Side-chain swaps in a nanobody against PTS sugar transporter subunit IIB

The target is PTS sugar transporter subunit IIB from Anaerolineae, possibly a single domain of it: MAKKIKIVTVCGCGLGSSLMAAQTIDKIVKEFGLTPKIEASDVGTAKGYASDIIITTTMLKSRVGEVPGTPVLAVKSFMNEDELREVMRPHLEEFKKKHNL

The starting nanobody, numbered sequentially rather than by an antibody scheme: QVQLVESGGGLVQAGDSLTLSCAASGRTDSIDAIGWFRQHPGKEREFVASIYFRWDFLYYADSVKGRFTISRDDVKNMVYLQMNSLKPEDTAVYYCAAIVDLNVDKGRYEYKYWGQGTQVTVSS

Folding the sequences together gives this model.
Amino acid sequence: MAKKIKIVTVCGCGLGSSLMAAQTIDKIVKEFGLTPKIEASDVGTAKGYASDIIITTTMLKSRVGEVPGTPVLAVKSFMNEDELREVMRPHLEEFKKKHNL
Amino acid sequence: QVQLVESGGGLVQAGDSLTLSCAASGRTDSIDAIGWFRQHPGKEREFVASIYFRWDFLYYADSVKGRFTISRDDVKNMVYLQMNSLKPEDTAVYYCAAIVDLNVDKGRYEYKYWGQGTQVTVSS
Repeated sequence: MAKKIKIVTVCGCGLGSSLMAAQTIDKIVKEFGLTPKIEASDVGTAKGYASDIIITTTMLKSRVGEVPGTPVLAVKSFMNEDELREVMRPHLEEFKKKHNL
Repeated sequence: QVQLVESGGGLVQAGDSLTLSCAASGRTDSIDAIGWFRQHPGKEREFVASIYFRWDFLYYADSVKGRFTISRDDVKNMVYLQMNSLKPEDTAVYYCAAIVDLNVDKGRYEYKYWGQGTQVTVSS
């Protein structure tokens, strides 16, 4: 129904950490009045997904590389909610403008 | 009390695509996640892909990333596994399973309900 913001995460971690990251990202996205669709990926496959944002770690960013038309954001840790929020903020606001949200 | 029924398995050739379906019934409003697992001949069951309903969060095993896609249709209570670029090593019995008592903060994401399985055979 509503337009969801598609977010791909690349953390190089297992399911438990990926679930906690997804929970935190969902919280942040909803604070901006948006609904997310979140997919965990790896360095090799993240570019193959159609997504609005790719979020990775500072350690993996250069390996993910640039994706034309899609911001590739980096955080030191997916467990740092404040860092995630501030890194995501400008891109969430831009998504809202782009889609009149 | 959740029942799951897989369908869509069959015999295909390497490089082909196939879509599996998982039909849920019973207390479907209690389902927090659906996952796909597979069991190769003589091996233990292994994880393939999952979708967590609350966050619309998708998670894949390394061996299928980029080739398989999990999705859902909430109206029909259906979860799908689209399998592309199939390889002989994808040959297995595929099971869907459901989590009904998800608690991420306590590390509780155990699959409580399981389907009977559908055979996928990929010939070279």

All structures and binding effects described here are computed, with nothing measured.

The first mutant is Tyr59Asp, in the binder's CDR2, and the modelled interaction gets weaker. Tyr59 lies against target Gly14, Leu15, Ser18 and Ala40 and hydrogen bonds to the Leu15 backbone. With aspartate, no reliable binding pose emerges. A short, charged side chain probably covers this uncharged patch poorly and is costly to pull out of water. The starting design stays.

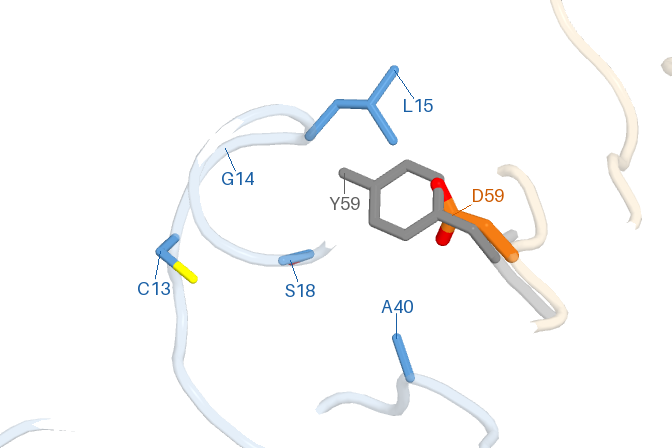
Tyr59Asp beside target Gly14, Leu15, Ser18 and Ala40, with the old side chain in gray, the new one in orange and target residues in blue. These views use one predicted model apiece and draw its polar contacts as dashes; some don't hold up in repeat predictions, and the text doesn't count them.

Tyr52Pro, also in CDR2, is computed to be strongly unfavorable and is dropped. The tyrosine rests on Leu15 and Leu19 in a target helix, whereas the mutant cannot be placed with confidence. Proline removes the broad ring and restricts the backbone, and either could explain the loss.

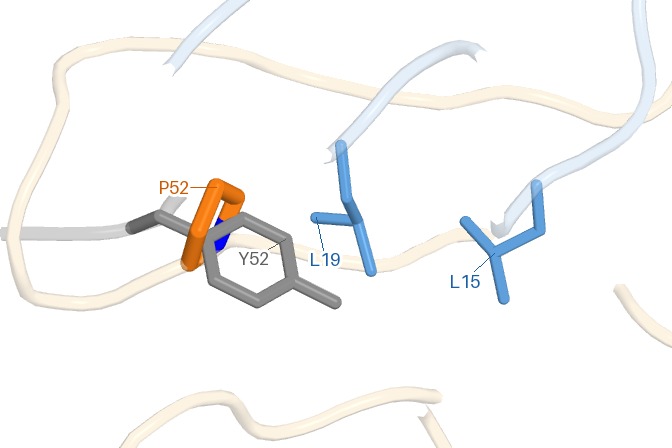
Tyr52Pro with target Leu15 and Leu19.

With Tyr59Phe, the modelled interaction is essentially unchanged. Phenylalanine still meets target Leu15, Ser18 and Ala40, but gives up the Gly14 contact and the hydrogen bond to Leu15. This suggests that nonpolar bulk matters more here than the hydroxyl does. The starting sequence remains the best design so far.

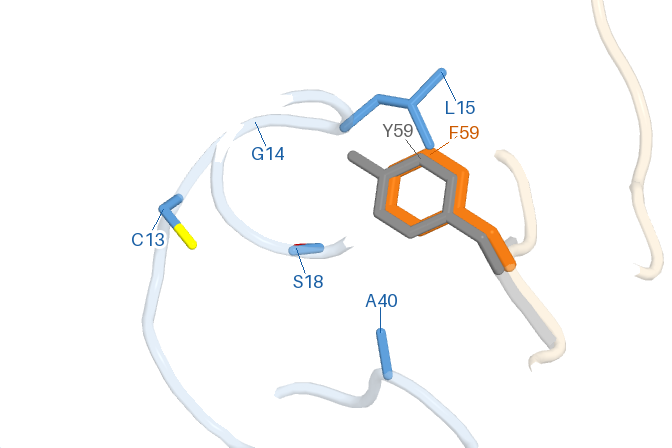
Tyr59Phe near target Gly14, Leu15, Ser18 and Ala40.

The double swap Asp56Asn/Tyr109Asn makes the modelled interaction much weaker. In the starting binder, CDR2 residue Asp56 forms a salt bridge with target Lys4, leans on Lys37 and pairs its backbone with that of Ile38. Tyr109, in CDR3, covers target Leu15, Gly16 and Leu19. The mutant has no dependable pose, and because a charge and an aromatic ring disappear together, the blame cannot be assigned. The pair is discarded.

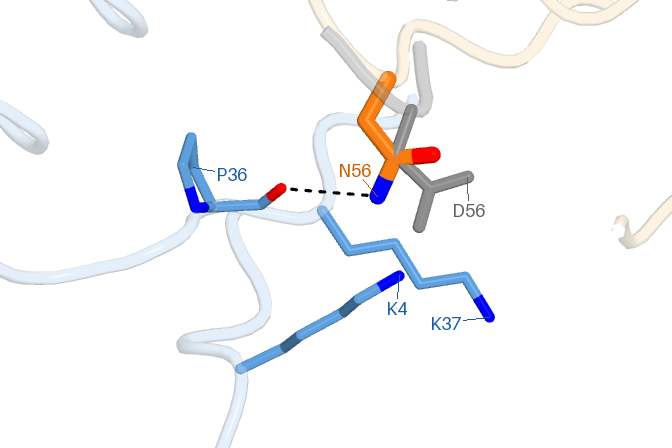
Asp56Asn with target Lys4, Pro36 and Lys37.

Tyr59Gly is computed to be very unfavorable, so tyrosine stays. Glycine has no side chain to lay against target Leu15, Ser18 and Ala40, and the binder's placement becomes uncertain. That fits a need for nonpolar bulk at this position, although extra backbone flexibility may also contribute.

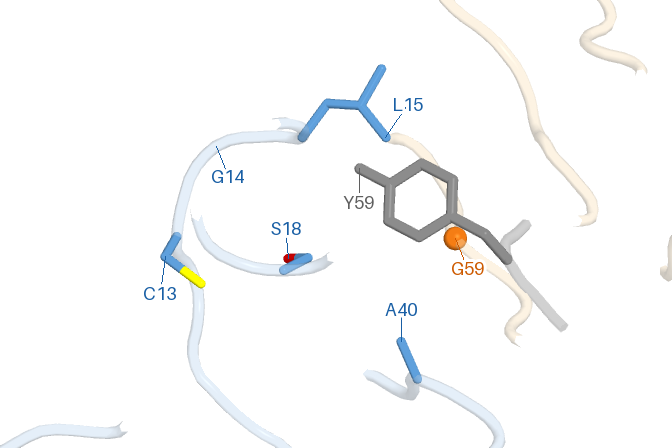
Tyr59Gly alongside target Gly14, Leu15, Ser18 and Ala40.

For Tyr52Asp, the modelled interaction gets far weaker, and the swap is rejected. A small carboxylate replaces the ring that touches target Leu15 and Leu19, and no convincing complex results. Leucine side chains offer a charge nothing in exchange for its lost water, which makes them a likely mismatch for aspartate.

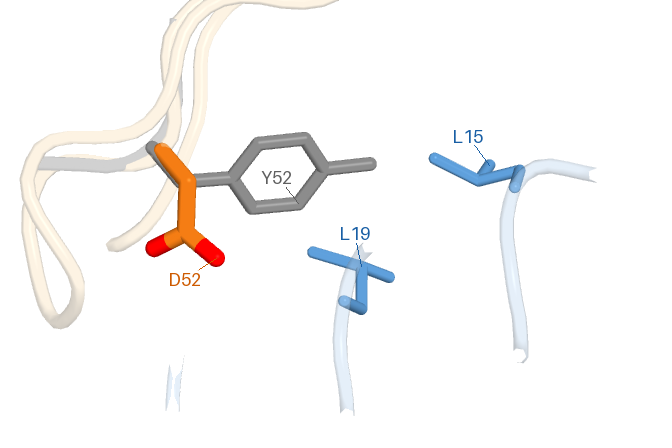
Tyr52Asp laid onto the earlier design's pose, with target Leu15 and Leu19.

Phe57Ala, in CDR2, weakens the modelled interaction sharply. Phe57 reaches both the target helix, at Ser18, Leu19 and Ala22, and the neighboring strand, at Ile38 and Ala40. The alanine mutant yields no trustworthy pose. A methyl group presumably leaves most of the greasy space between helix and strand empty. Phenylalanine is retained.

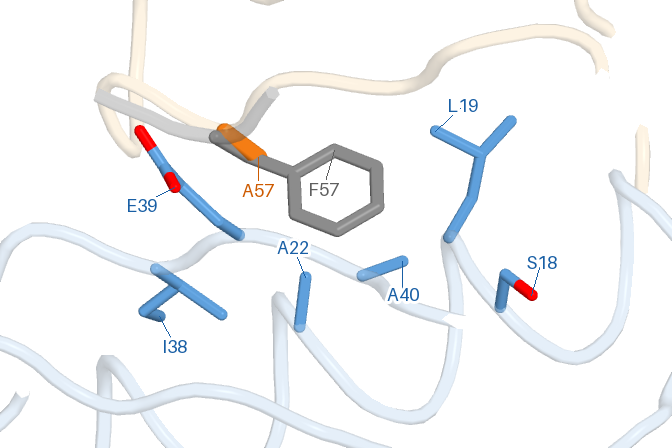
Phe57Ala among target Ser18, Leu19, Ala22, Ile38 and Ala40.

Arg54Lys, another CDR2 swap, is computed to be favorable. Arginine only grazes target Asp26 and Lys30, and lysine does the same while keeping the positive charge, so the contacts do not explain the gain. This mutant becomes the best design so far, and Lys54 is carried forward.

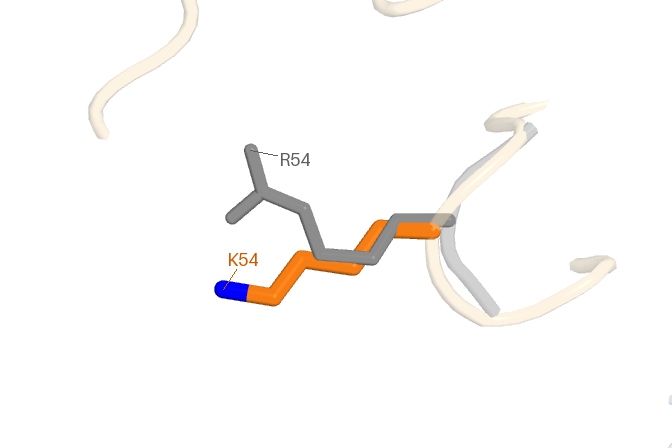
Arg54Lys, with no target residue near enough to be drawn.

On that background, Asp56Asn/Tyr59Ile makes the modelled interaction stronger. Asn56 loses the salt bridge to target Lys4 but gains a hydrogen bond to the Pro36 backbone, while preserving the Lys37 contact and the backbone pairing with Ile38. An amide can donate a hydrogen bond to a backbone carbonyl, which a carboxylate cannot. Ile59 gives up the tyrosine's hydrogen bond and only brushes target Leu15, Leu19 and Ala40. Elsewhere, binder Lys54 gains a backbone hydrogen bond to target Lys30, and binder Trp55 settles against target Ala22.

Both swaps are kept, though neither can be credited alone. Since asparagine is tolerated here, Tyr109Asn looks the likelier cause of the earlier double mutant's loss.

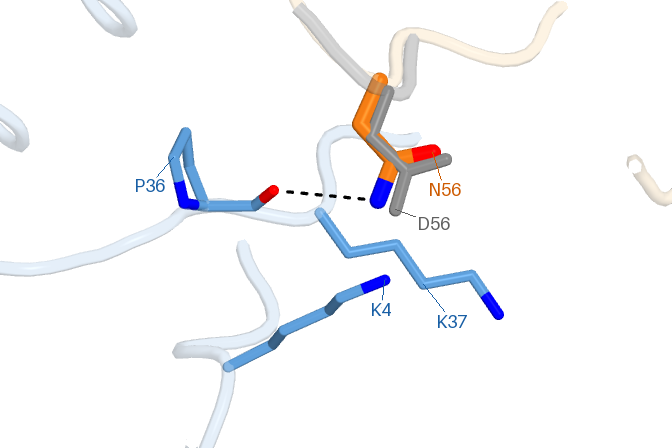
Asp56Asn beside target Lys4, Pro36 and Lys37.

Leu58Pro/Tyr109Met is computed to be highly unfavorable. Binder Leu58, in CDR2, touches target Lys37 and Glu39, and its backbone hydrogen bonds with Ile38 and Ala40 much as adjacent strands do in a sheet. Proline lacks the backbone NH needed for full pairing, while methionine replaces the flat ring over target Leu15, Gly16 and Leu19 with a flexible chain. Either could be why the model finds no clear pose, and neither is kept.

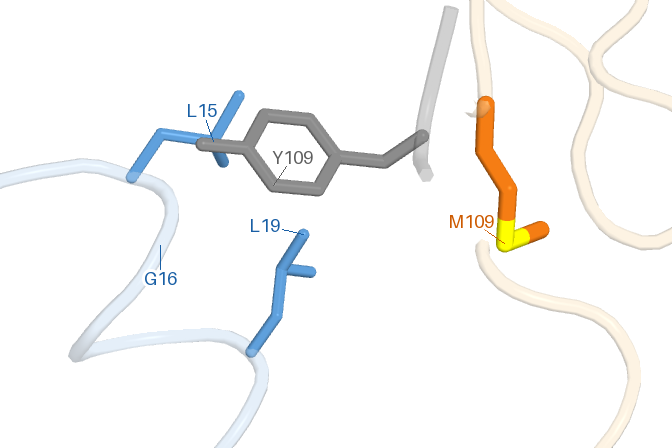
Tyr109Met superimposed on the earlier design's pose, with target Leu15, Gly16 and Leu19.

With Ile34Thr, in CDR1, the modelled interaction gets stronger. Neither residue makes a consistent contact with the target, so the interface offers no direct explanation. The smaller, more polar side chain might alter how the binding loops are supported, but that is a guess. Thr34 joins Lys54, Asn56 and Ile59 in the best design so far.

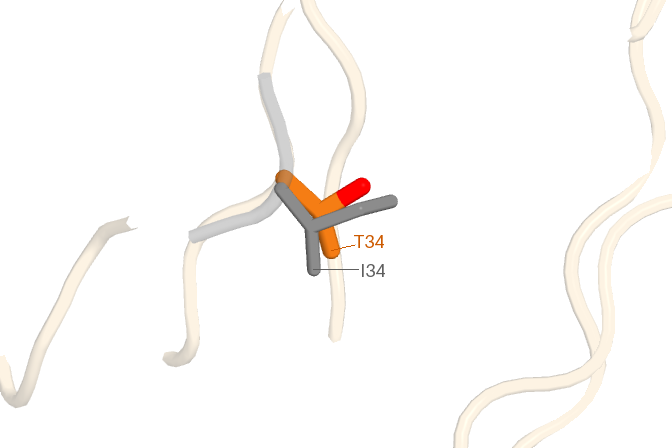
Ile34Thr, with no target residue close enough to show.

Tyr52Gln leaves the modelled interaction much weaker and is set aside. In the best design so far, Tyr52 sits against target Leu19, and with glutamine the pose is no longer well defined. Glutamine is neutral, so the sensitivity of this position appears to go beyond a dislike of charge.

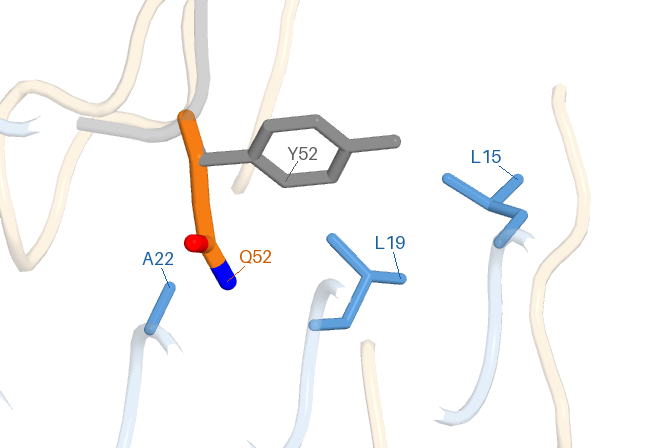
Tyr52Gln placed on the earlier design's pose, near target Leu15, Leu19 and Ala22.

Tyr52Leu is computed to be strongly unfavorable as well. Leucine would seem a natural partner for target Leu19, yet the mutant has no reliable pose. Hydrophobic character alone is apparently insufficient, and the reach or flat shape of the ring may be what counts. Tyrosine stays.

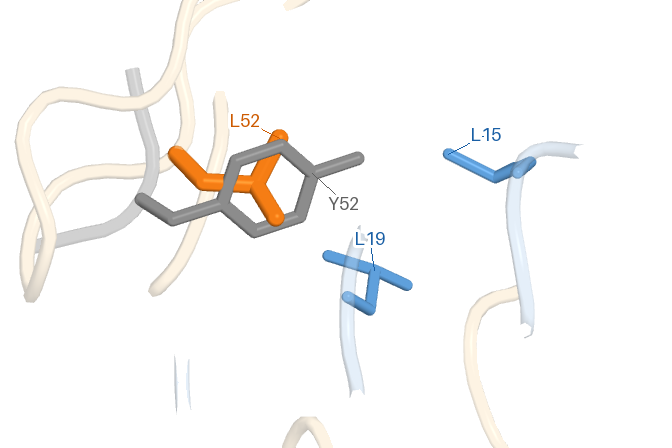
Tyr52Leu next to target Leu15 and Leu19.

Phe57Tyr gives a weaker modelled interaction. The tyrosine still contacts target Leu19, Ala22, Ile38 and Ala40 and now hydrogen bonds to Ser18, but the contact with Glu39 is gone. The new bond may not repay the cost of fitting a hydroxyl into a mostly nonpolar space. The design keeps Phe57.

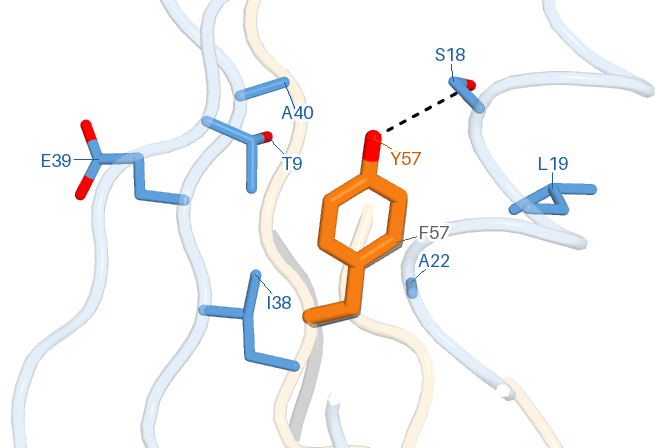
Phe57Tyr among target Ser18, Leu19, Ala22, Ile38, Glu39 and Ala40.

With Tyr52Glu, the modelled interaction becomes far weaker, and the swap is dropped. Glutamate reaches farther than aspartate, but it would still offer a negative charge to target Leu19 in place of a ring. The binder's position is uncertain, plausibly because of the same mismatch.

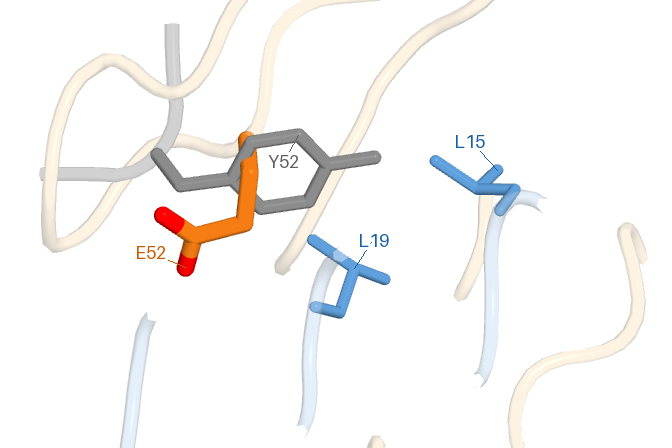
Tyr52Glu beside target Leu15 and Leu19.

Tyr52Ile is computed to be very unfavorable and is not adopted. No credible pose remains to show whether it reaches target Leu19. Isoleucine branches closer to the backbone than leucine does, and the poor showing of both supports the idea that an aliphatic chain cannot stand in for this ring.

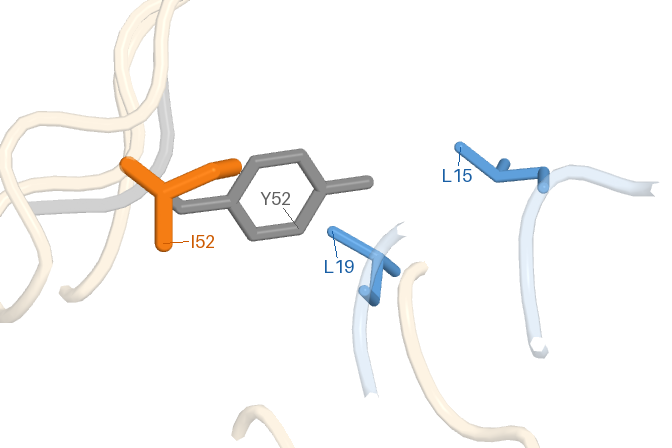
Tyr52Ile with target Leu15 and Leu19.

Tyr52Arg greatly weakens the modelled interaction. Arginine has length and a flat end group, but that group is charged and probably a poor substitute for an aromatic face against target Leu19. The complex cannot be modelled with confidence, and Tyr52 is retained.

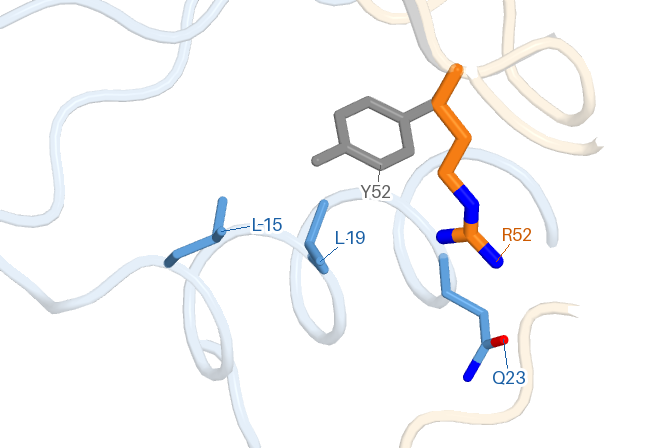
Tyr52Arg overlaid on the earlier design's pose, with target Leu15, Leu19 and Gln23.

Ile59Met is computed to be favorable. Isoleucine only skims target Leu15 and Ala40, whereas methionine fits firmly against both. Its longer, unbranched chain probably reaches this nonpolar patch more easily. Binder Phe57 loses its contact with target Ser18, but the mutant still becomes the best design so far.

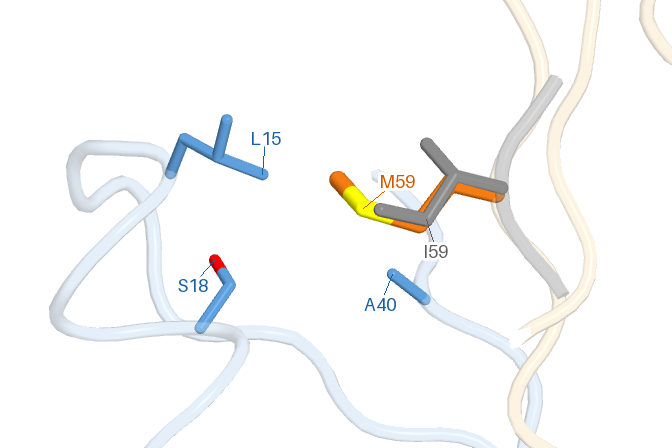
Ile59Met near target Leu15, Ser18 and Ala40.

For Asn56Lys, the modelled interaction gets much weaker, so asparagine stays. Asn56 hydrogen bonds to the target backbone at Pro36, touches Lys37 and pairs with Ile38 through its own backbone. Lysine gives no dependable pose. It removes the side-chain amide and would bring a positive charge near target Lys4 and Lys37, making repulsion a likely contributor.

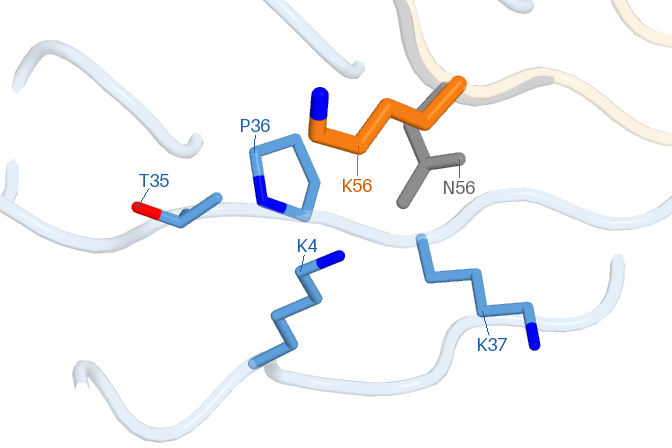
Asn56Lys beside target Lys4, Thr35, Pro36 and Lys37.

The best design overall carries Ile34Thr/Arg54Lys/Asp56Asn/Tyr59Met. Its interface is predicted with confidence, and its modelled interaction is far stronger than that of the starting nanobody.

Its sequence: QVQLVESGGGLVQAGDSLTLSCAASGRTDSIDATGWFRQHPGKEREFVASIYFKWNFLMYADSVKGRFTISRDDVKNMVYLQMNSLKPEDTAVYYCAAIVDLNVDKGRYEYKYWGQGTQVTVSS

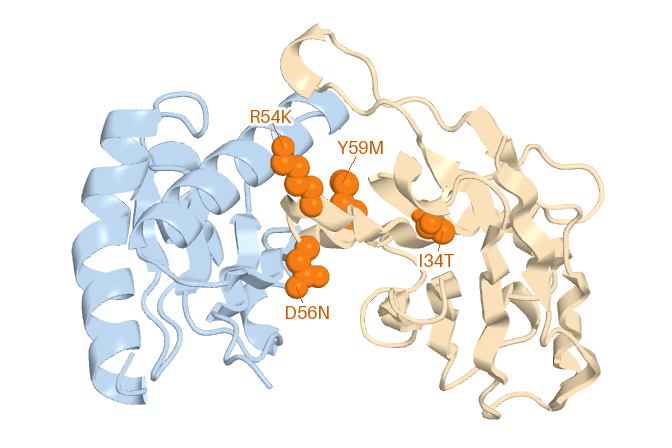
The whole final complex, with the target in pale blue, the binder in pale orange and the side chains that differ from the start as orange spheres.

Against this target, the predictions favor a binder whose CDR2 pairs with the target strand and lays nonpolar side chains against the adjacent helix. Binder positions 56 and 58 supply the backbone pairing with target Ile38 and Ala40. Position 57 prefers phenylalanine between helix and strand, with tyrosine worse and alanine far worse. Position 52 favors tyrosine against target Leu19 over every replacement tried, although no other aromatic residue was tested. Position 59 suits a hydrophobic side chain that reaches target Leu15 and Ala40, such as methionine, and needs no hydroxyl. At 56, asparagine fits beside the target backbone, though its gain comes only as part of a double swap.

Binder Leu58 and Tyr109 look worth preserving, but neither was changed alone. Lys54 and Thr34 are predicted to help for unclear reasons. Binder Trp55, Val104 and Asp105 also meet the target helix, while framework Tyr60 touches target Glu39 and framework Lys65 forms a salt bridge with target Asp42, all untested by swaps. The predictions argue against losing the ring at 52 or 57, glycine or aspartate at 59, lysine at 56 and, more tentatively, proline in the paired stretch of backbone.